The target is the protein-export protein SecB from Gammaproteobacteria, shown here as a sequence that may be one domain of it.

Target sequence: MTDNNQIPAGTTGDGAANGQGPTVALQTVYIKDLSFESPKGPFLPAQAQDPKIALNLNTATTSVGPDAHEVVLTVTLEAKNGDLAVYVAEVKQAGIFVVRGFGPDETRRILGAFAPNLLFPYVRQTVSDVVTKGGFPPFLLPHVNFDSLFERSMQEQAARQAQAPAPGPAN

Starting binder, a 66-residue minibinder: GYFIFFFVEFEEDSNGNLIPVLYAVKMDDDEDGFVDMNISLYFFDDEEDAEEAKKAFEKLVEELRQ

Predicted complex (target, then binder):
């Protein structure tokens, strides 16, 4: 058996080893978790016809090999009327990203912004599908720009590191 | 470590109207050096309410840091 730790077949990573530029490859896309709950079903009383929406997104990255990373985008959608949950949907969408030849900062951006942006359409469709299958009107997630979110996060992190922990009163 | 920040941005509803959304973002920079984010979206009827909520969250976070 060859002790090659790389996955050679069909990836652009082979080009990086031969002096071609850095590469990113999406190896696989899969759902890690999918749930939908509708405690009262879709036949709601009149006072529950216009529920409030709460939306949460979470990204997480885990190393699964030398250049291989699992990125998980978790979306939780809750429709509520007062204290009563109308429905709750949760999708954990994952992808395996092989990233080669980038420096540490660019690798962080690829995993923290590019990967979630790529996974987001899968989640958007899955959420709409399960809500519709629950007997409710389709819900389409708003566009979320993970490049913008990542950039804002990096700017905030840099500002805090440069200032030490005590924020100035000018804010 | 982690940090939290807030901003308001407008998103299009199904009728094409722009509605204000408050983004509450928690960023974790874990031991592996990866950036993990938790993002909550709060939808408002008008911008003044969204900005008031933003200021309230920012004040609460600042008080908790002390």
């Amino acid at each position: 058996m060859t002790d090659n730790n790389q996955i050679p077949a069909g990836t652009t990573g082979d080009g990086a080893a031969n002096g071609q530029g850095p590469t990113v490859a999406l190896q696989t896309v899969y759902i890690k978790d999918l749930s939908f709950e509708s405690p009262k079903g879709p036949f709601l009383p009149a006072q529950a016809q216009d529920p409030k929406i709460a939306l949460n997104l979470n990204t997480a990255t885990t190393s699964v090999g030398p250049d291989a990373h699992e990125v998980v985008l978790t979306v939780t959608l809750e429709a509520k009327n007062g204290d009563l949950a109308v429905y709750v949907a949760e999708v954990k969408q994952a992808g395996i990203f092989v990233v080669r030849g980038f420096g540490p900062d660019e690798t962080r951006r690829i995993l923290g912004a590019f990967a979630p942006n790529l996974l987001f359409p899968y989640v958007r469709q899955t959420v709409s599908d399960v809500v519709t299958k629950g007997g409710f009107p389709p819900f389409l997630l708003p566009h979320v720009n993970f490049d913008s979110l990542f950039e804002r996060s990096m700017q905030e992190q840099a500002a805090r590191q440069a200032q030490a922990p005590a924020p100035g009163p000018a804010n | 470590g982690y940090f939290i920040f807030f901003f308001v941005e407008f998103e299009e509803d199904s009728n094409g109207n722009l509605i204000p959304v408050l983004y509450a973002v928690k960023m974790d920079d874990d031991e592996d050096g990866f950036v993990d984010m938790n993002i909550s979206l709060y939808f408002f009827d008008d911008e003044e309410d969204a900005e008031e909520a933003k200021k309230a969250f920012e004040k609460l976070v600042e008080e908790l840091r002390q």

Both the structures and the binding effects described here are computed predictions, and none has been measured.

The first candidate carries Phe7Trp/Gly33Tyr. Phe7, in the binder's first strand, lies against the target's Leu149 and Arg152. Gly33, at the start of the third strand, hydrogen-bonds through its backbone to the target's Arg108. The pair is predicted to bind much more weakly than the starting design, which remains the best design so far. Trp7 still reaches Leu149 and Arg152, but Tyr33 makes no lasting contact and the bond to Arg108 is gone. A bulky side chain in place of glycine may disturb this spot, though the two mutations are not separated.

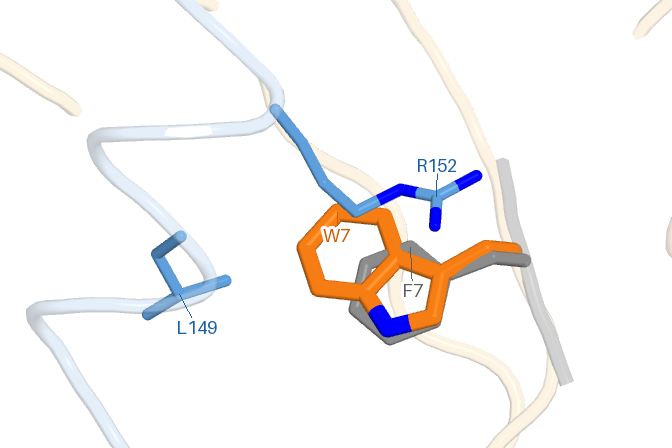
Phe7Trp beside target residues Leu149 and Arg152, with the old side chain in gray, the new one in orange and the target in blue. Only one of the repeated predictions is pictured each time, with dashes for its possible hydrogen bonds; a bond that most other predictions lack is treated as absent in the text.

Next comes Asn38Leu/Ile39Thr, in the middle of strand 3. Asn38 hydrogen-bonds to the target's Asn56 through its side chain. Ile39 pairs backbone to backbone with Leu57, and its side chain rests on Leu57 and Leu149. This candidate is predicted to bind more weakly, so the starting design stands. Leu38 leaves Asn56 without its partner and touches Asn58 instead, while Thr39 keeps the pairing with Leu57 but loses side-chain contact there. A likely reason is polarity: a greasy residue now faces a polar one, and a more polar one faces a greasy patch.

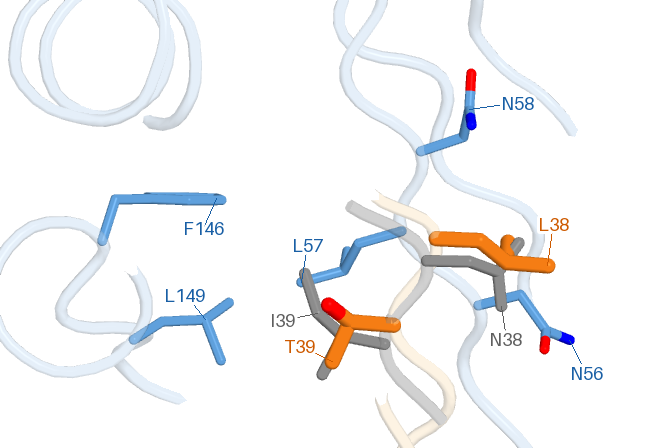
Asn38Leu and Ile39Thr near target residues Asn56, Leu57, Asn58, Phe146 and Leu149.

Val25Tyr/Asp36Asn follows, again on the starting design. Val25, in strand 2, only grazes the target's Leu149 and Ser153. Asp36, in strand 3, touches Thr59 and Ala60, and its side chain hydrogen-bonds to the backbone of Thr61. Together the mutations are predicted to be damaging, and neither is kept. Tyr25 does settle against Ser153, and Asn36 retains the bond to Thr61, but Phe7 and Met37 both lose their contact with Leu149. The larger Tyr25 may crowd its neighbors, although Asn36 could equally be responsible.

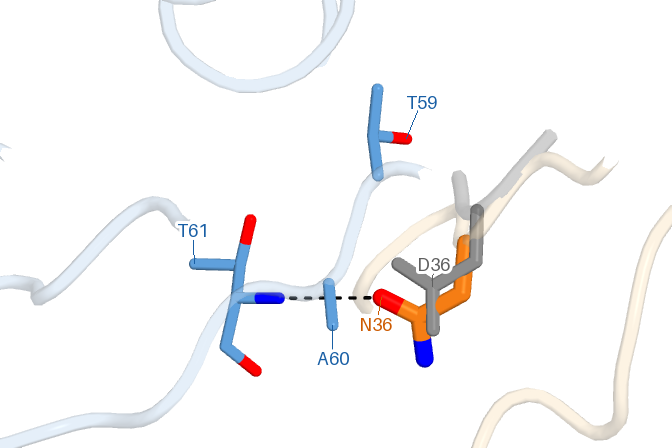
Asp36Asn near target residues Thr59, Ala60 and Thr61.

A single mutation, Met37Phe, is made next. Met37 sits in strand 3, where its backbone hydrogen-bonds with Thr59 and Asn58 of the target and its side chain lies on Leu149. The candidate is predicted to bind more tightly and becomes the best design so far, so Phe37 is carried forward. The backbone bonds survive, and the new ring covers Phe150 as well as Leu149. The likely gain is a larger, aromatic side chain on a greasy surface. Elsewhere, the binder's Asp29 now forms a salt bridge with the target's Arg108.

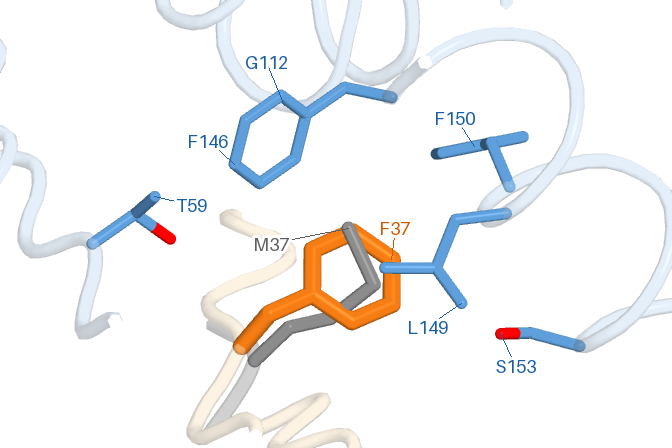
Met37Phe near target residues Thr59, Gly112, Phe146, Leu149, Phe150 and Ser153.

Asp36Tyr/Phe43Ile is built on that design. Asp36 now hydrogen-bonds to both the side chain and the backbone of Thr61, besides touching Thr59 and Ala60. Phe43, near the end of strand 3, covers the target's Ile53, Leu55 and Pro142. The double mutant is predicted to bind more weakly and is set aside. Tyr36 loses the bonds to Thr61 and only skims Asn58 and Thr59; Ile43 keeps Ile53 alone. The smaller side chain at 43 probably covers less greasy surface, but the share of each mutation is unknown.

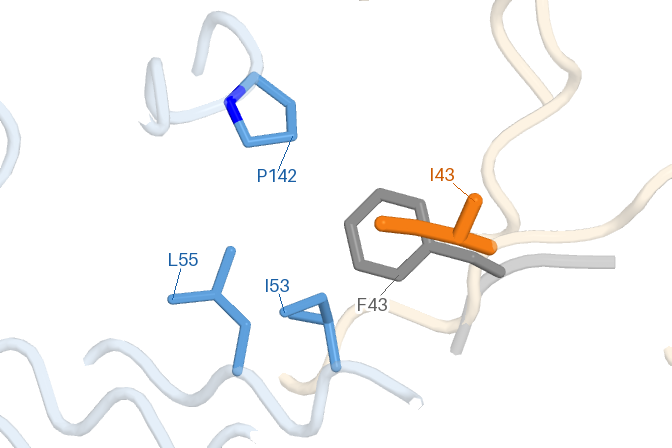
Phe43Ile near target residues Ile53, Leu55 and Pro142.

In the following candidate, Asn38Ile/Arg65Trp, Asn38 again starts out hydrogen-bonded to the target's Asn56. Arg65, in the binder's helix, lies close to Arg160, a residue of the same charge. The combination is predicted to be damaging, and the best design so far is unchanged. Ile38 touches Asn58 but cannot replace the side-chain bond to Asn56, and Ile39 next to it loses a backbone bond to the same asparagine. Trp65 finds no stable partner. The lost polar match at Asn56 is a plausible cause, as it was with leucine at 38, yet both came with a second mutation.

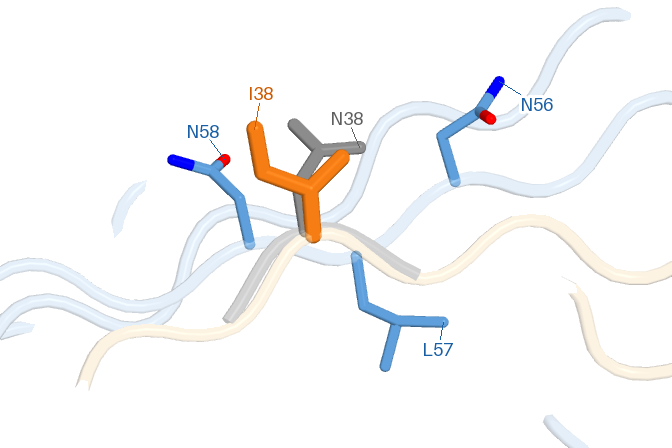
Asn38Ile near target residues Asn56, Leu57 and Asn58.

Leu41Ile is a lone mutation in strand 3. Leu41 pairs backbone to backbone with the target's Leu55 and also covers it with its side chain. The candidate is predicted to bind about as well as the best design so far, which is retained. Ile41 keeps both interactions and reaches Pro142 too. The two side chains are equally greasy and nearly equal in size, which probably explains the small effect.

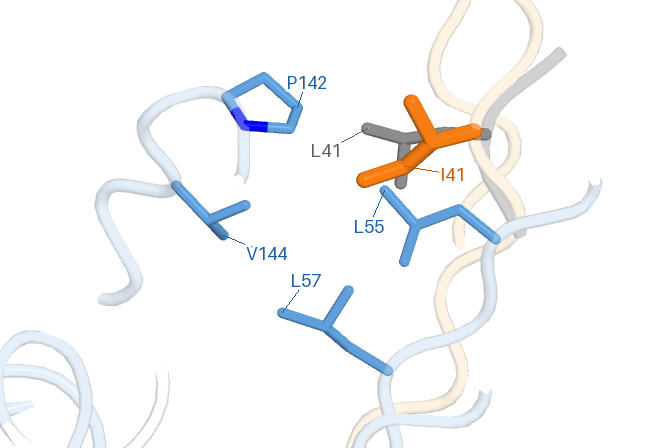
Leu41Ile near target residues Leu55, Leu57, Pro142 and Val144.

Glu9Asp/Val35Phe touches two strands. Glu9, in strand 1, forms a salt bridge with the target's Arg152, and Val35, in strand 3, lies against Arg108 and Phe150. The pair is predicted to bind more weakly and is not kept. Asp9 has the same charge but a shorter side chain, and it no longer meets Arg152. Phe35 gains Met154, yet the salt bridge between Asp29 and Arg108 disappears. Lost charge pairing may outweigh the added greasy contact, though which mutation matters more cannot be told.

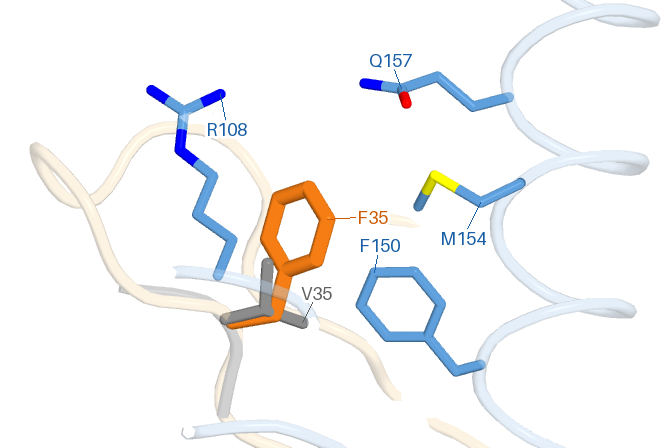
Val35Phe near target residues Arg108, Phe150, Met154 and Gln157.

Phe3Ser/Phe7Leu trims two aromatic residues in strand 1. Phe3 covers the target's Glu156, Gln157 and Arg160; Phe7 lies on Leu149 and Arg152. The outcome is predicted to be neutral, and the best design so far stays in place. Ser3 hydrogen-bonds to the backbone of Ser153 and still touches Glu156 and Gln157, whereas Leu7 merely brushes Arg152. A small polar residue appears to suit the polar surroundings of position 3, perhaps making up for what is lost at 7.

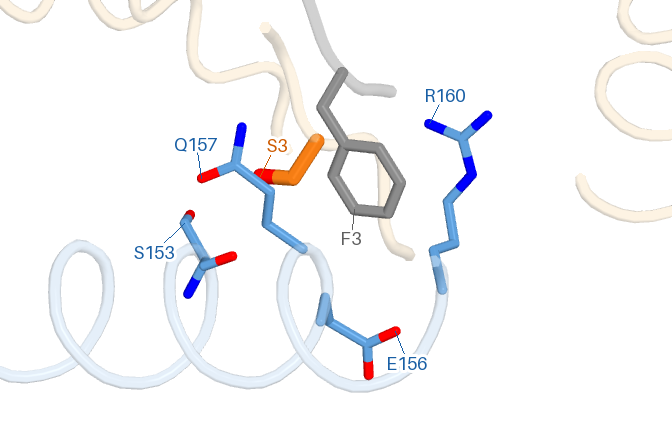
Phe3Ser near target residues Ser153, Glu156, Gln157 and Arg160.

Phe5Glu/Ile39Met comes next. Phe5, in strand 1, rests on the target's Arg152, Ser153 and Glu156, while Ile39 pairs with Leu57 and covers Leu57, Phe146 and Leu149. This candidate is predicted to bind much more weakly, and neither mutation is kept. Met39 preserves every contact of Ile39. Glu5 gains a salt bridge with Arg152 but also sits near Glu156, which carries the same charge. That repulsion, with the loss of an aromatic side chain, is the likelier reason, though position 5 is not tested alone.

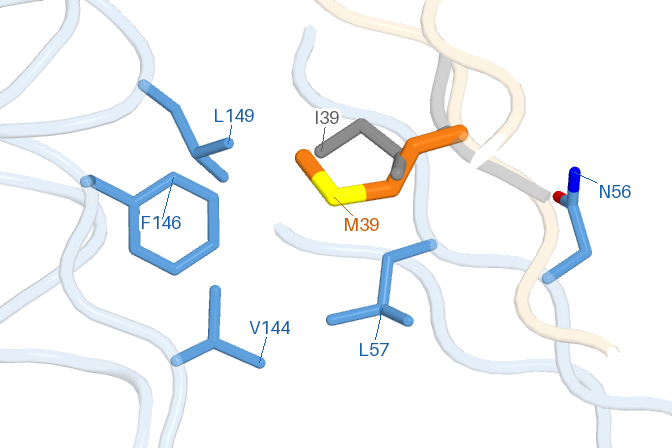
Ile39Met near target residues Asn56, Leu57, Val144, Phe146 and Leu149.

With Phe34Tyr, only a hydroxyl group is added. Phe34, early in strand 3, lies against the target's Thr61, His69 and Leu111. The mutation is predicted to be tolerated, with no real change in binding, and Phe34 stays. Tyr34 keeps those neighbors, adds Thr62, and hydrogen-bonds to His69 and to the backbone of Ser63. The contacts alone would suggest a gain; perhaps the new bonds only repay the cost of burying a polar group.

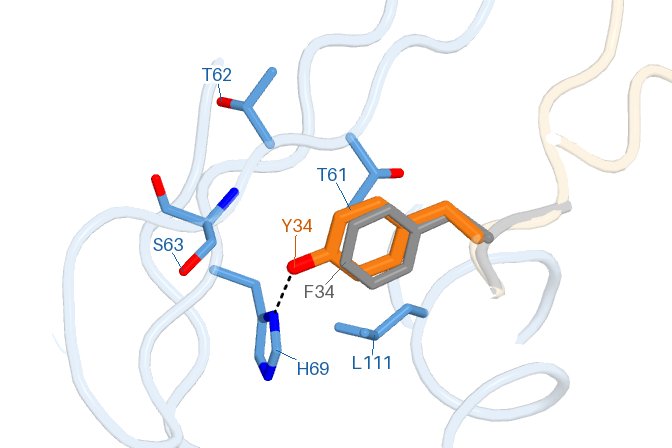
Phe34Tyr near target residues Thr61, Thr62, Ser63, His69 and Leu111.

Phe5Tyr/Phe7Trp changes two aromatic residues for two others. Phe5 covers the target's Arg152, Ser153 and Glu156, and Phe7 covers Leu149 and Arg152. Together they are predicted to bind more weakly, and the best design so far holds. Tyr5 gains hydrogen bonds to the backbone of Ser153 and Gln157 but leaves Arg152; Trp7 keeps its contacts. Glu9 also loses its salt bridge with Arg152. The larger tryptophan may shift the strand slightly, but the contacts do not settle the matter.

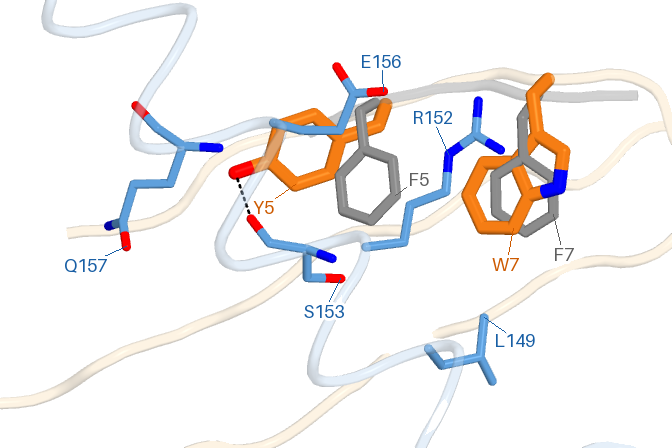
Phe5Tyr and Phe7Trp near target residues Leu149, Arg152, Ser153, Glu156 and Gln157.

Asp36Leu tests position 36 by itself. Asp36 hydrogen-bonds to the target's Thr61 and touches Thr59 and Ala60. The mutation is predicted to be damaging, and Asp36 remains. Leu36 holds on to Ala60 alone, without any bond to Thr61. The simplest inference is that a greasy side chain cannot replace those polar interactions.

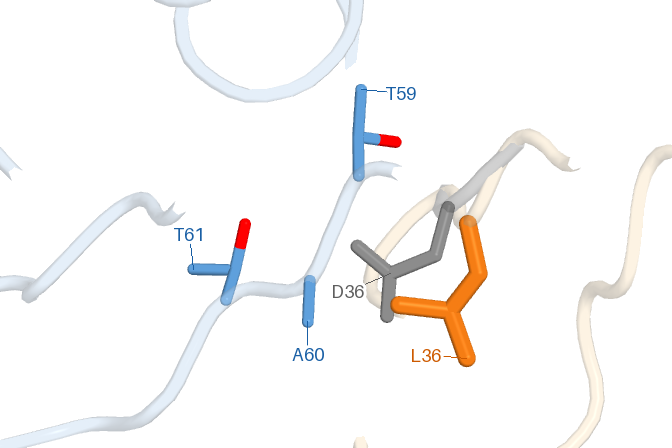
Asp36Leu near target residues Thr59, Ala60 and Thr61.

Phe3Ser/Asp36Val returns to two positions already seen. Phe3 lies on the target's Glu156, Gln157 and Arg160, and Asp36 has its bonds to Thr61 and its contacts with Thr59 and Ala60. The pair is predicted to bind more tightly and becomes the best design so far, so Ser3 and Val36 are both carried forward. Ser3 hydrogen-bonds to Ser153, and the backbone of Tyr2 now bonds to Arg160. Val36 hardly meets the target, and the bonds to Thr61 are lost. The gain may come from the polar match at position 3; the contacts do not show why valine is acceptable where leucine is not.

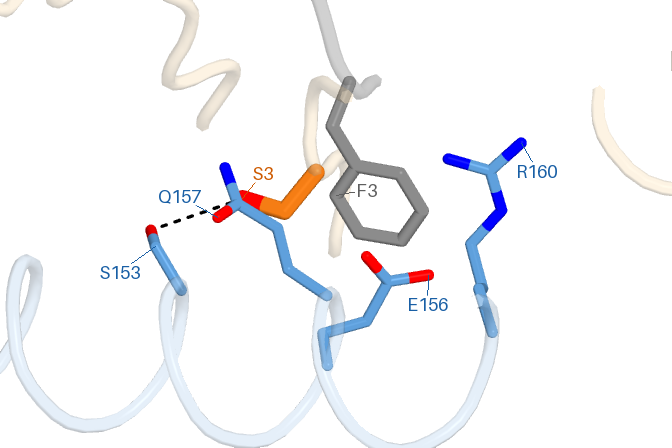
Phe3Ser near target residues Ser153, Glu156, Gln157 and Arg160.

Leu41Ile is now repeated on the new background. Leu41 pairs with the backbone of the target's Leu55 and covers Leu55 and Pro142. Once more the change is predicted to be neutral, and Leu41 is retained. Ile41 keeps all of these contacts, in line with the close similarity of the two side chains, although Tyr2 loses its backbone bond to Arg160.

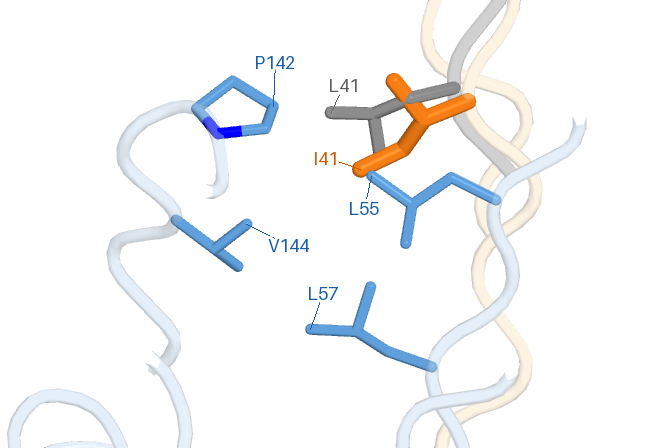
Leu41Ile near target residues Leu55, Leu57, Pro142 and Val144.

Ser40Asn, also in strand 3, replaces one polar residue with a larger one. Ser40 hydrogen-bonds through its side chain to the target's Asn56. Binding is predicted to stay about the same, and Ser40 is kept. Asn40 makes the same bond, so the likely explanation is that either polar side chain satisfies Asn56.

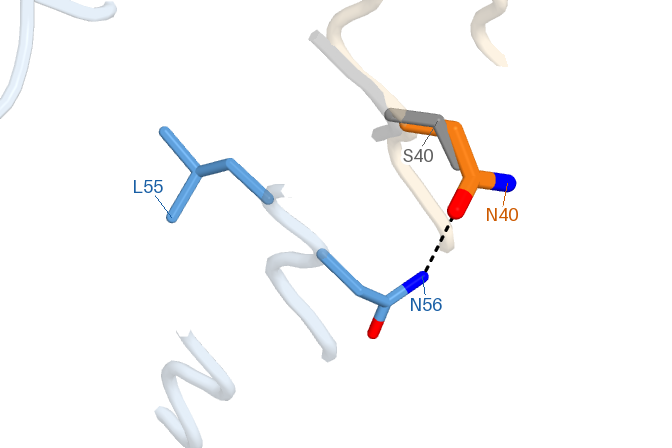
Ser40Asn near target residues Leu55 and Asn56.

The best design overall is therefore the one with Phe3Ser, Asp36Val and Met37Phe, predicted to bind much more tightly than the starting design.

Final binder: GYSIFFFVEFEEDSNGNLIPVLYAVKMDDDEDGFVVFNISLYFFDDEEDAEEAKKAFEKLVEELRQ

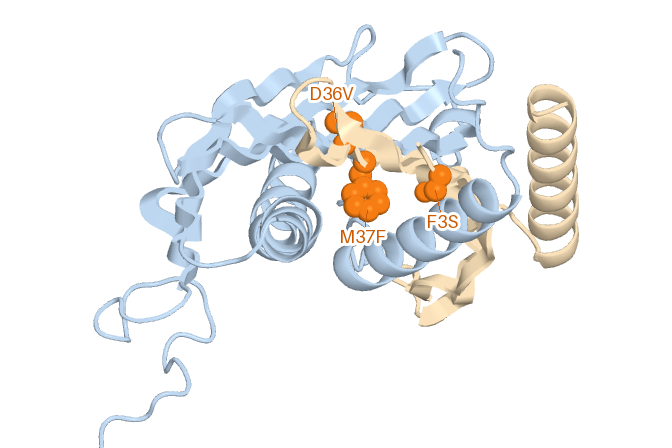
The whole final complex, with the target in pale blue, the binder in pale orange and the side chains that differ from the start as orange spheres.

For this target, the predictions favor a binder whose third strand pairs with the target strand running from Leu55 to Thr59 and carries side chains matched to each neighbor. Position 37 wants a large aromatic residue over Phe146, Leu149 and Phe150; this is the clearest lesson, because Met37Phe is tested alone. Position 41 wants a greasy side chain against Leu55 and Pro142, and leucine and isoleucine serve equally. Position 34 accepts phenylalanine or tyrosine beside Thr61, His69 and Leu111. Position 40 needs a small or medium polar residue for Asn56. Asparagine at 38 seems to do the same job, since both greasy replacements accompany weaker predicted binding, though never alone.

In strand 1, serine at position 3 appears to suit Ser153 and Glu156, while phenylalanine at 5 and 7 covers Arg152 and, at 7, Leu149. A negative charge at 5 is best avoided near Glu156, with the caution that it was tested only in a pair. Asp29 offers a sensible partner for Arg108. Position 36 is the least settled: leucine alone is predicted to weaken binding, whereas valine appears in the best design, but only together with Ser3.